# Editing a minibinder against a BLUF domain protein

A valine on a β-strand sits at the heart of this site, where a binder's strand and helix can both reach it. It belongs to the target, a BLUF domain-containing protein from Erythrobacteraceae.

Target sequence: MQGSRLHQLVYVSTAAKLDEGDIAAILATAQRRNESQEITGFLLYNGRNFLQLVEGDEARLLNLCARLANDPRHTGMVITSNIAIEERAYPDWTMNLIGWVDDVDTRMARISERIGDRLNNDVQRFVLNFAALN

Starting minibinder, 89 residues: MIEIVADSDEEEKELLKELFRKIKENGLSKYSFKFKARKKDNLLDYTVTYPNGKGEEVTFPFQLFPYGDLKEAIAIIAFLFINAVRREQ

A model of the two together, with the target as the first chain:
């Protein structure tokens, strides 16, 4: 049986102007989509950019990214990691929004604790470098 | 020093002009960067290799959709990459 492989993909995009209700609606939509497509992962939002780590079937992940990149409400999209994985790092997270704290040292400790030691070094370094912005 | 290791056409070099400008403006030209580019199906597939503060080579991959907002995608890359390089030194 030749099928798709489980992948872990990280992408960054620029958000359009959003209010508080918009973030909740985006999260709810992502959770419904991820459940229906067997995608797991987490979301960071720093007030300007989204970083999402998503796990699932590679073709479904690339199709998701292609749809977002082709959506006129998005202003940019960059895939910064796309790797085959043997098992999900976050199998219980349909899409977990990890909270953003203003104090950089507290934010880095919290994000590091929440993501744990489950990512490869290159991916973890990228996520933590994103978290250090501001 | 920015070094392009793989064949890049003139259009790809112009697309990445913003990234190279930002590297120069932020004083990062003193570091050696190797840039590889290729086009693969529906994606522009790039990697940048540079030394970190411990002298180890690290690779920063990124893929873009050619029909997307490429200028904003390059701006995202420039912002994230410059901050990552500085933080890792």
């Amino acid at each position: 049986m030749q099928g798709s492989r489980l992948h872990q993909l990280v992408y960054v995009s620029t958000a359009a102007k959003l209010d508080e209700g918009d973030i909740a609606a985006i999260l709810a939509t992502a959770q419904r989509r991820n459940e229906s497509q067997e995608i797991t992962g987490f979301l960071l939002y720093n007030g300007r950019n989204f970083l999402q780590l998503v796990e699932g079937d590679e073709a479904r992940l690339l199709n998701l990214c292609a749809r977002l990149a082709n959506d006129p409400r998005h202003t940019g999209m960059v895939i910064t990691s796309n790797i085959a994985i043997e098992e999900r790092a976050y199998p219980d997270w349909t899409m977990n929004l990890i909270g953003w704290v203003d104090d950089v040292d507290t934010r880095m400790a919290r994000i590091s604790e929440r993501i744990g030691d489950r990512l490869n070094n290159d991916v973890q370094r990228f996520v933590l470098n994103f978290a250090a912005l501001n | 020093m920015i070094e392009i290791v793989a064949d890049s056409d003139e259009e790809e070099k112009e697309l990445l002009k913003e990234l190279f400008r930002k590297i120069k403006e932020n004083g990062l030209s003193k570091y050696s960067f190797k840039f590889k580019a290729r086009k693969k199906d529906n994606l522009l597939d790039y990697t940048v290799t540079y030394p970190n503060g411990k002298g180890e080579e690290v690779t920063f991959p990124f893929q873009l959709f050619p029909y997307g907002d490429l200028k904003e995608a390059i701006a995202i890359i420039a912002f994230l990459f410059i901050n990552a390089v500085r933080r890792e030194q």

All structures and binding changes here are computational predictions, not experimental observations.

That valine is target Val78. The binder's fourth strand runs beside it, with Gln63 making a backbone hydrogen bond to target Ile79. The binder's second helix lies across target Val12, Val78 and Phe126 and ends near target Arg125 and Asn129. Each design edits the best binder so far, called the parent.

## 1. Isoleucine 77 to tryptophan

Changing isoleucine 77 to tryptophan lowers predicted affinity. Both side chains rest against target Val78 from the second helix, so the large indole finds no new partner. Meanwhile, binder Glu72 and Glu88 lose their packing against target Thr14 and Arg125, respectively, which suggests that the bulk disturbs how the helix sits.

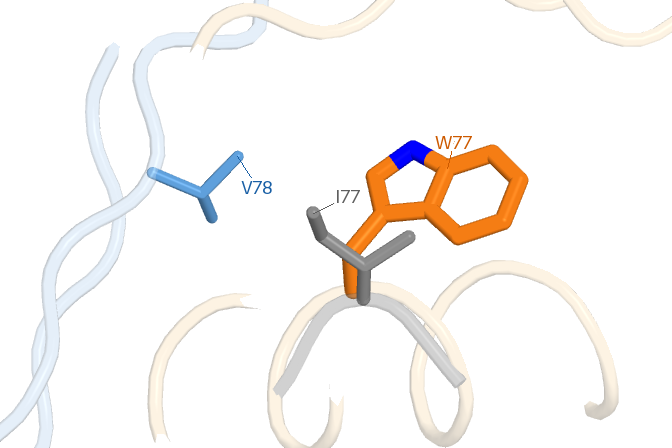
Isoleucine 77 to tryptophan beside target Val78, with the old side chain gray, the new one orange and the target blue. Dashes in these pictures mark polar contacts in a single prediction; only those that persist from model to model count as bonds in the text.

## 2. Asparagine 83 to isoleucine

With asparagine 83 changed to isoleucine, predicted affinity is about the same. This helix position keeps its contact with target Leu133 and adds target Asn129. The extra nonpolar surface brings no evident benefit, and the parent stays.

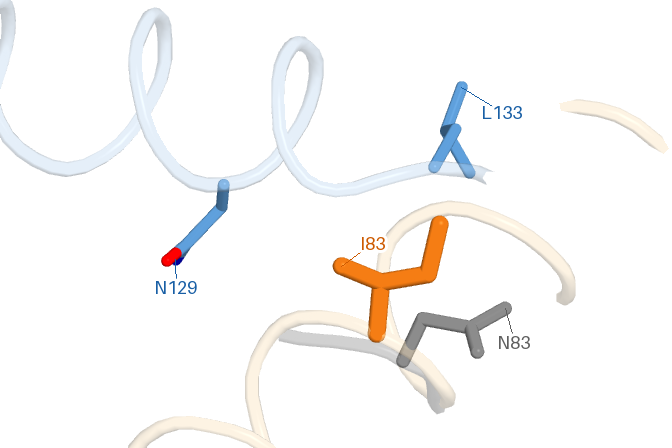
Asparagine 83 to isoleucine, with target Asn129 and Leu133.

## 3. Isoleucine 76 to leucine

The edit of isoleucine 76 to leucine is predicted to stabilize the complex. Isoleucine touches target Val12, Ser13, Gly76 and Val78, while leucine keeps only Val12 and Ser13. Binder Ala73 now settles against target Gly76, and binder Gln63 against target Ile79, although binder Glu72 gives up target Gly76 and Thr14, including its hydrogen bond to the latter.

Leucine branches farther from the backbone and generally suits a helix better, so improved fit may outweigh the lost contacts. This design becomes the parent.

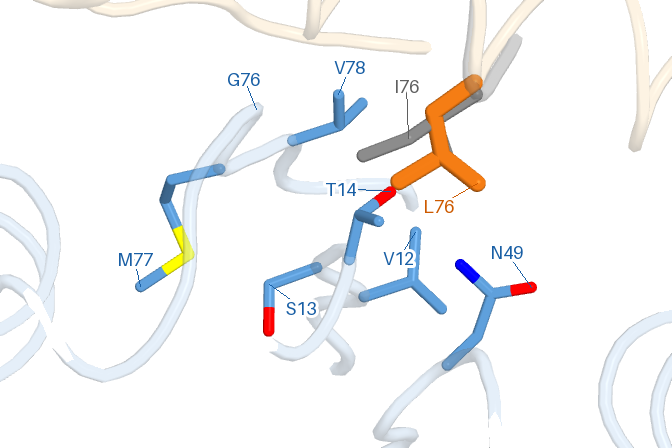
Isoleucine 76 to leucine among target Val12, Ser13, Gly76 and Val78.

## 4. Alanine 73 to glycine

Trimming alanine 73 to glycine leaves predicted affinity essentially unchanged. Without the methyl group that met target Gly76, this helix position only grazes the target. Binder Phe62 gains contact with target Val78 while packing loosens elsewhere, perhaps an even trade. Ala73 stays.

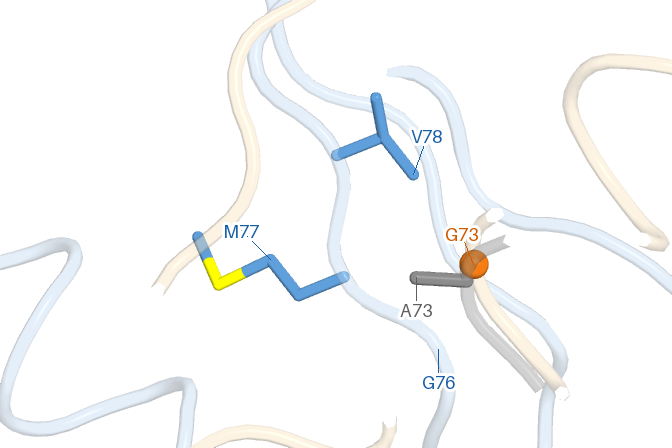
Alanine 73 to glycine, facing target Gly76, Met77 and Val78.

## 5. Phenylalanine 62 to arginine, aspartate 69 to glutamate

This design changes phenylalanine 62 to arginine and aspartate 69 to glutamate, and is expected to be a far weaker binder. In the parent, Phe62 skims the target strand from Val78 to Thr80, and loop residue Asp69 brushes target Thr75 and Gly76. The variant cannot be placed reliably. A charge beside that largely nonpolar strand could be costly, but neither edit is tested alone.

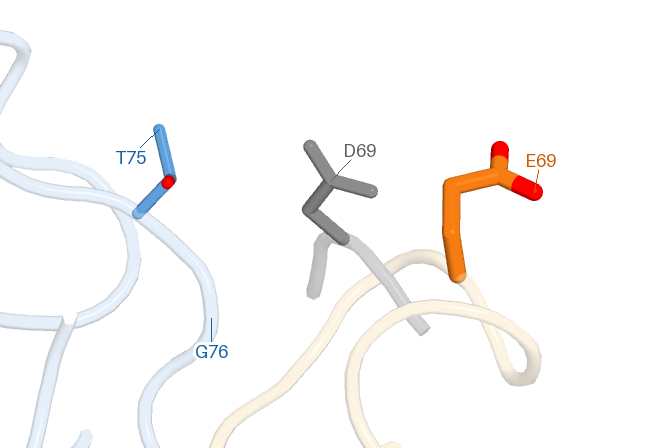
Aspartate 69 to glutamate, laid onto the parent's pose near target Thr75 and Gly76.

## 6. Glutamine 63 to glutamate, glutamate 72 to glutamine

Changing glutamine 63 to glutamate and glutamate 72 to glutamine makes predicted affinity fall sharply. The parent's Gln63 pairs with target Ile79, and its Glu72 leans on target Thr75. Net charge is preserved, so the location of the charge may matter, though there is no dependable bound structure to show how.

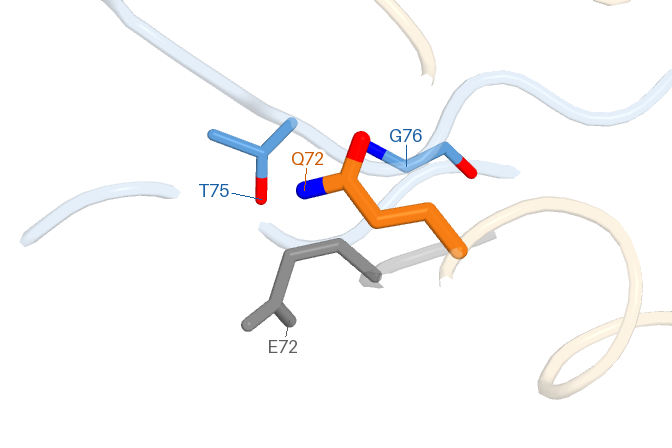
Glutamate 72 to glutamine, superimposed on the parent's pose beside target Thr75 and Gly76.

## 7. Isoleucine 77 to glutamate, alanine 84 to leucine

Together, isoleucine 77 to glutamate and alanine 84 to leucine are predicted to destabilize the complex greatly. The first puts a carboxylate where a hydrocarbon covered target Val78, and the second adds bulk where a methyl met target Asn129. Either could unseat the helix, but the variant's placement is too uncertain to tell.

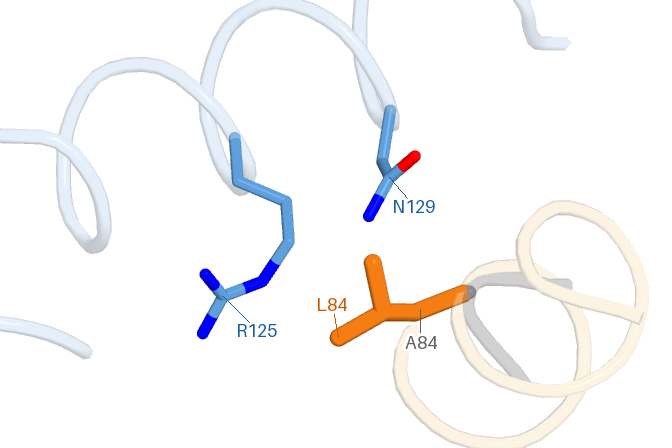
Alanine 84 to leucine, laid onto the parent's pose with target Arg125 and Asn129.

## 8. Methionine 1 to proline, aspartate 69 to asparagine

With methionine 1 changed to proline and aspartate 69 to asparagine, the design is predicted to bind more tightly. Position 1 has no lasting contact with the target in either form. Asn69, however, hydrogen-bonds to target Thr75, which aspartate hardly reached.

A neutral amide can donate a hydrogen bond and is easier to take out of water than a carboxylate. That makes Asn69 the likelier cause, although the edits are not separated here. Both pass into the new parent.

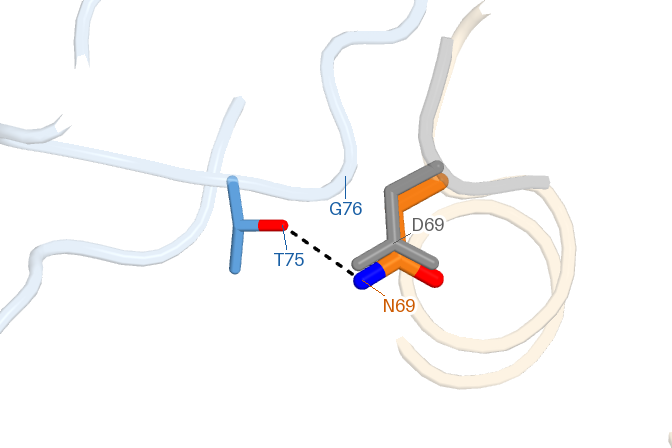
Aspartate 69 to asparagine, next to target Thr75 and Gly76.

## 9. Asparagine 69 to aspartate, asparagine 83 to isoleucine

Returning asparagine 69 to aspartate while changing asparagine 83 to isoleucine lowers predicted affinity. The hydrogen bond to target Thr75 disappears, and binder Glu72 regaining its bond to target Thr14 does not make up the difference. Ile83 still meets target Leu133 and was neutral in design 2, so the loss probably comes from position 69.

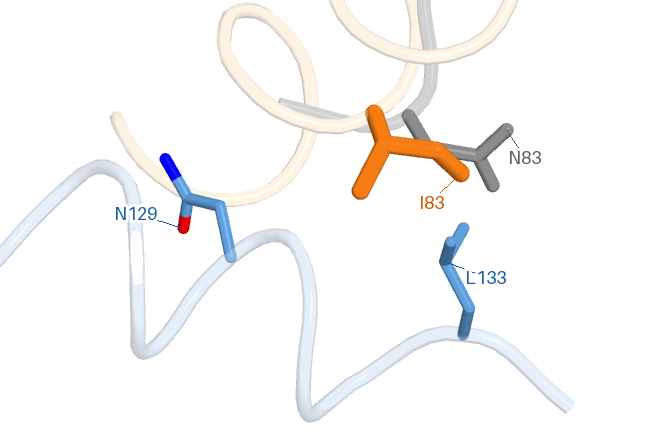
Asparagine 83 to isoleucine, near target Asn129 and Leu133.

## 10. Glutamine 63 to leucine, asparagine 83 to isoleucine

Pairing glutamine 63 to leucine with asparagine 83 to isoleucine gives a design predicted to bind much more weakly. The original residues contact target Ile79 and Leu133, respectively, and no trustworthy arrangement emerges for their replacements. Since Ile83 was tolerated earlier, suspicion falls on Leu63.

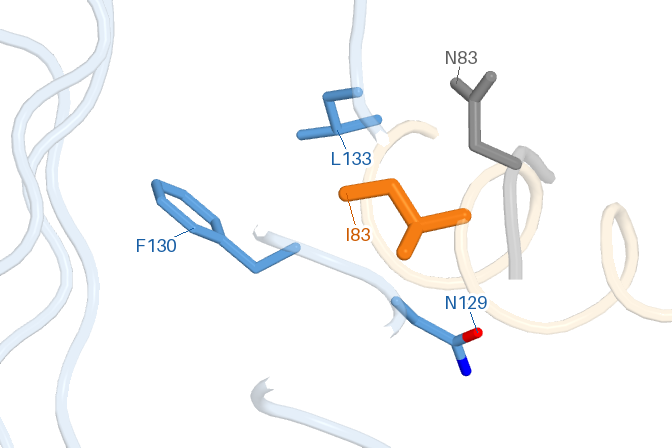
Asparagine 83 to isoleucine, overlaid on the parent's pose with target Asn129, Phe130 and Leu133.

## 11. Glutamine 63 to leucine, asparagine 69 to aspartate

When glutamine 63 goes to leucine and asparagine 69 to aspartate, predicted affinity falls. Leu63 keeps the backbone bond to target Ile79 and also nestles against that residue. Asp69 again fails to hydrogen-bond to target Thr75, which plausibly contributes, but either edit may carry part of the cost.

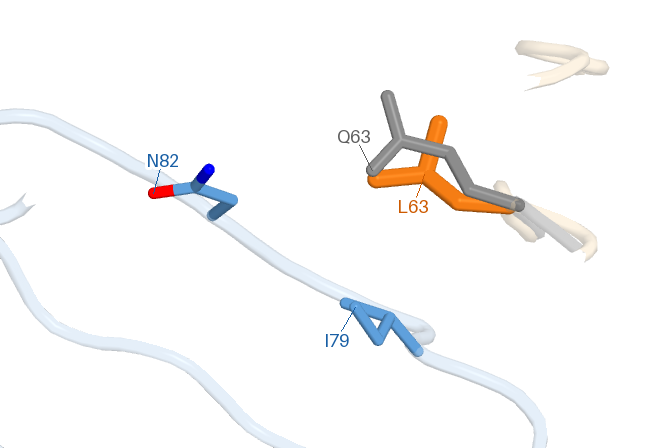
Glutamine 63 to leucine, with target Ile79 and Asn82.

## 12. Glutamine 63 to leucine

On its own, glutamine 63 to leucine causes a large fall in predicted affinity. No reliable binding mode is found, so this edit is enough to do harm in this parent.

The contacts do not explain why, since the bond to target Ile79 uses backbone atoms that leucine also has. Nor do they explain the milder loss in design 11, so the size of the penalty deserves caution.

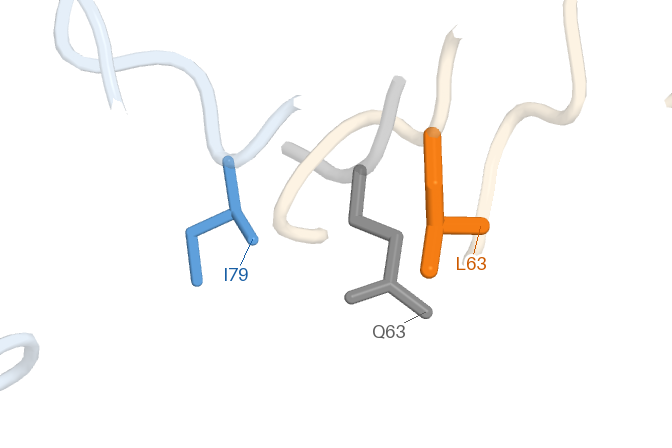
Glutamine 63 to leucine beside target Ile79.

## 13. Glutamine 63 to leucine, phenylalanine 65 to alanine

Combining glutamine 63 to leucine with phenylalanine 65 to alanine is predicted to destabilize the complex severely. Leu63 holds the backbone bond to target Ile79, but Ala65 cannot replace the loop's aromatic ring against target Cys65 and Ile79. The binder shifts, its Leu64 leaves target Val78, and its Asn69 loses the bond to target Thr75. The ring may be an anchor, though Leu63 alone is already very damaging.

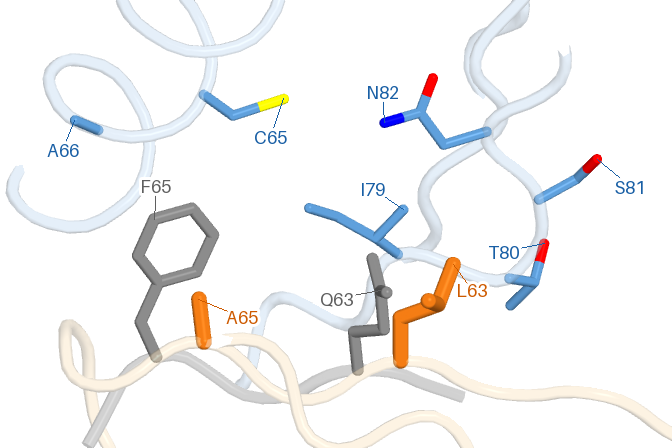
Glutamine 63 to leucine and phenylalanine 65 to alanine, near target Cys65, Ala66 and Ile79 through Asn82.

## 14. Proline 61 to threonine

Changing proline 61 to threonine is expected to make a weaker binder. Proline only skirts target Ile79 and Thr80 from the fourth strand, whereas threonine hydrogen-bonds to the backbone of Thr80. Some packing is gained elsewhere too, but binder Asn69 loses its bond to target Thr75. The new interactions may come at the expense of a more useful one.

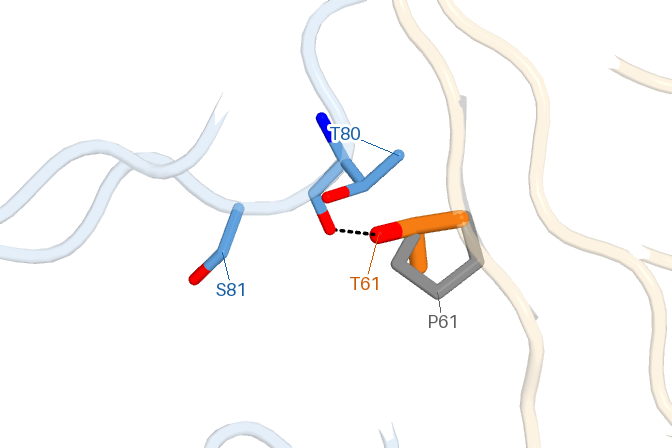
Proline 61 to threonine, alongside target Thr80 and Ser81.

## 15. Phenylalanine 65 to tyrosine, alanine 73 to serine

With phenylalanine 65 changed to tyrosine and alanine 73 to serine, the design is predicted to bind more weakly. Tyr65 keeps the ring's contacts and adds target Ala66 and Ala69, while Ser73 hydrogen-bonds to the backbone of target Gly76 and Met77. These gains do not account for the result. Possibly, stripping water from one or both hydroxyls costs more than the contacts return.

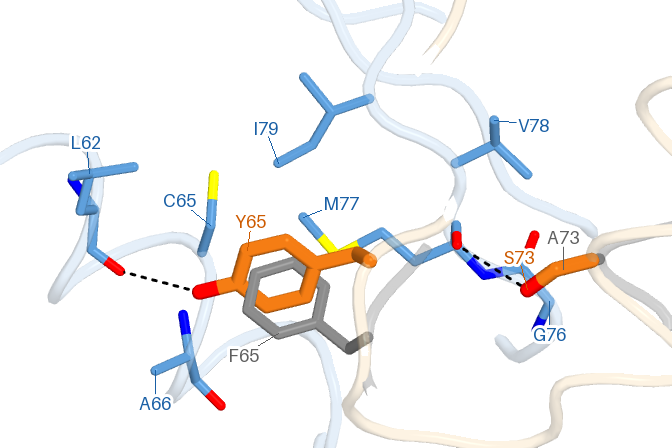
Phenylalanine 65 to tyrosine and alanine 73 to serine, with target Cys65, Ala66, Gly76, Met77 and Ile79.

## 16. Glutamine 63 to methionine, glutamate 72 to asparagine

Editing glutamine 63 to methionine and glutamate 72 to asparagine lowers predicted affinity steeply. The parent's residues meet target Ile79 and Thr75, respectively, but the variant has no convincing docked position. As in design 6, which alters the same positions, the effects cannot be separated.

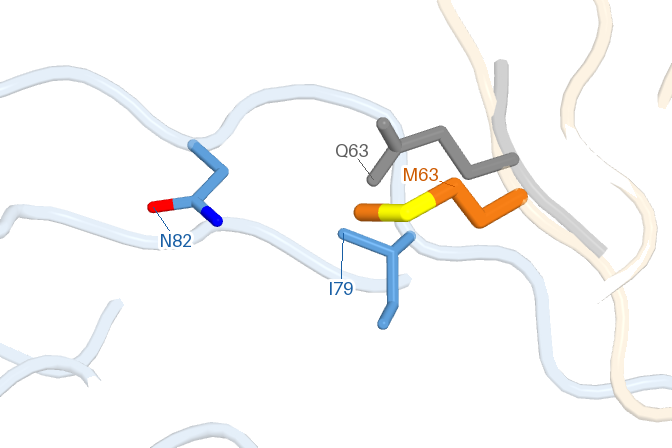
Glutamine 63 to methionine, near target Ile79 and Asn82.

## 17. Leucine 43 to tyrosine

Changing leucine 43 to tyrosine is expected to give a much weaker binder. Neither side chain, on the third strand, engages the target consistently, yet binder Asn69 loses its hydrogen bond to target Thr75. An indirect effect through the binder's fold is possible, but the contacts leave so large a loss mostly unexplained.

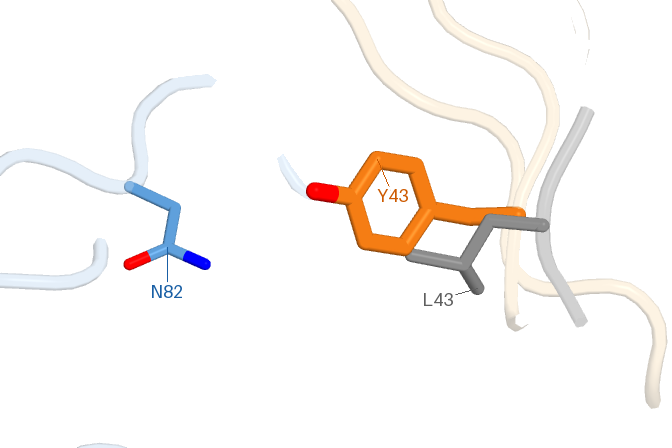
Leucine 43 to tyrosine, with target Asn82.

## What the target wants from a binder

The best design is design 8, which carries isoleucine 76 to leucine, methionine 1 to proline and aspartate 69 to asparagine. It is predicted to bind far more tightly than the start, and its interface is modelled with confidence.

Final sequence: PIEIVADSDEEEKELLKELFRKIKENGLSKYSFKFKARKKDNLLDYTVTYPNGKGEEVTFPFQLFPYGNLKEAIALIAFLFINAVRREQ

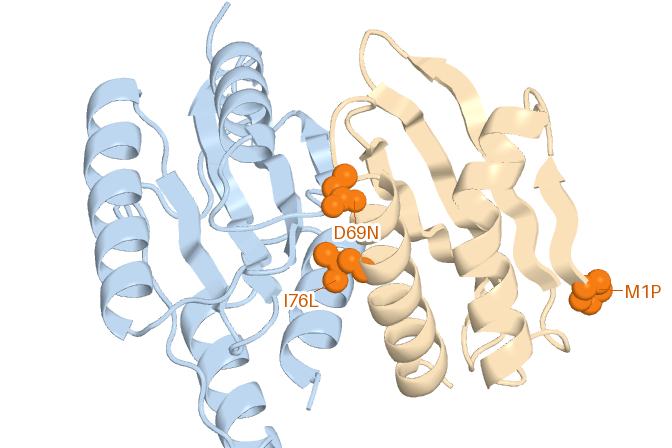
The final complex, with the target pale blue, the binder pale orange and the side chains changed from the start as orange spheres.

The predictions favor a binder strand that pairs with target Ile79, with glutamine at position 63. Around it they favor nonpolar side chains: binder Phe62, Leu64 and Ile77 on target Val78, Phe65 on target Cys65 and Ile79, and Phe60 and Leu80 on target Phe126. At binder position 76, leucine suits target Val12 and Ser13 better than isoleucine does.

At the edges, the favored design uses polar groups. The neutral amide of binder Asn69 bonds to target Thr75, binder Arg87 and Glu88 bond to target Asn129, and Glu88 forms a salt bridge with target Arg125, although positions 87 and 88 are never varied. Glycine at binder position 73 and isoleucine at 83 are each tolerated without gain.

The predictions argue against tryptophan at binder position 77, leucine at 63, threonine at 61 and tyrosine at 43. Less certainly, because those edits come in pairs, they discourage new charges or hydroxyls against the nonpolar center. Added contacts alone are a poor reason to keep an edit at this site.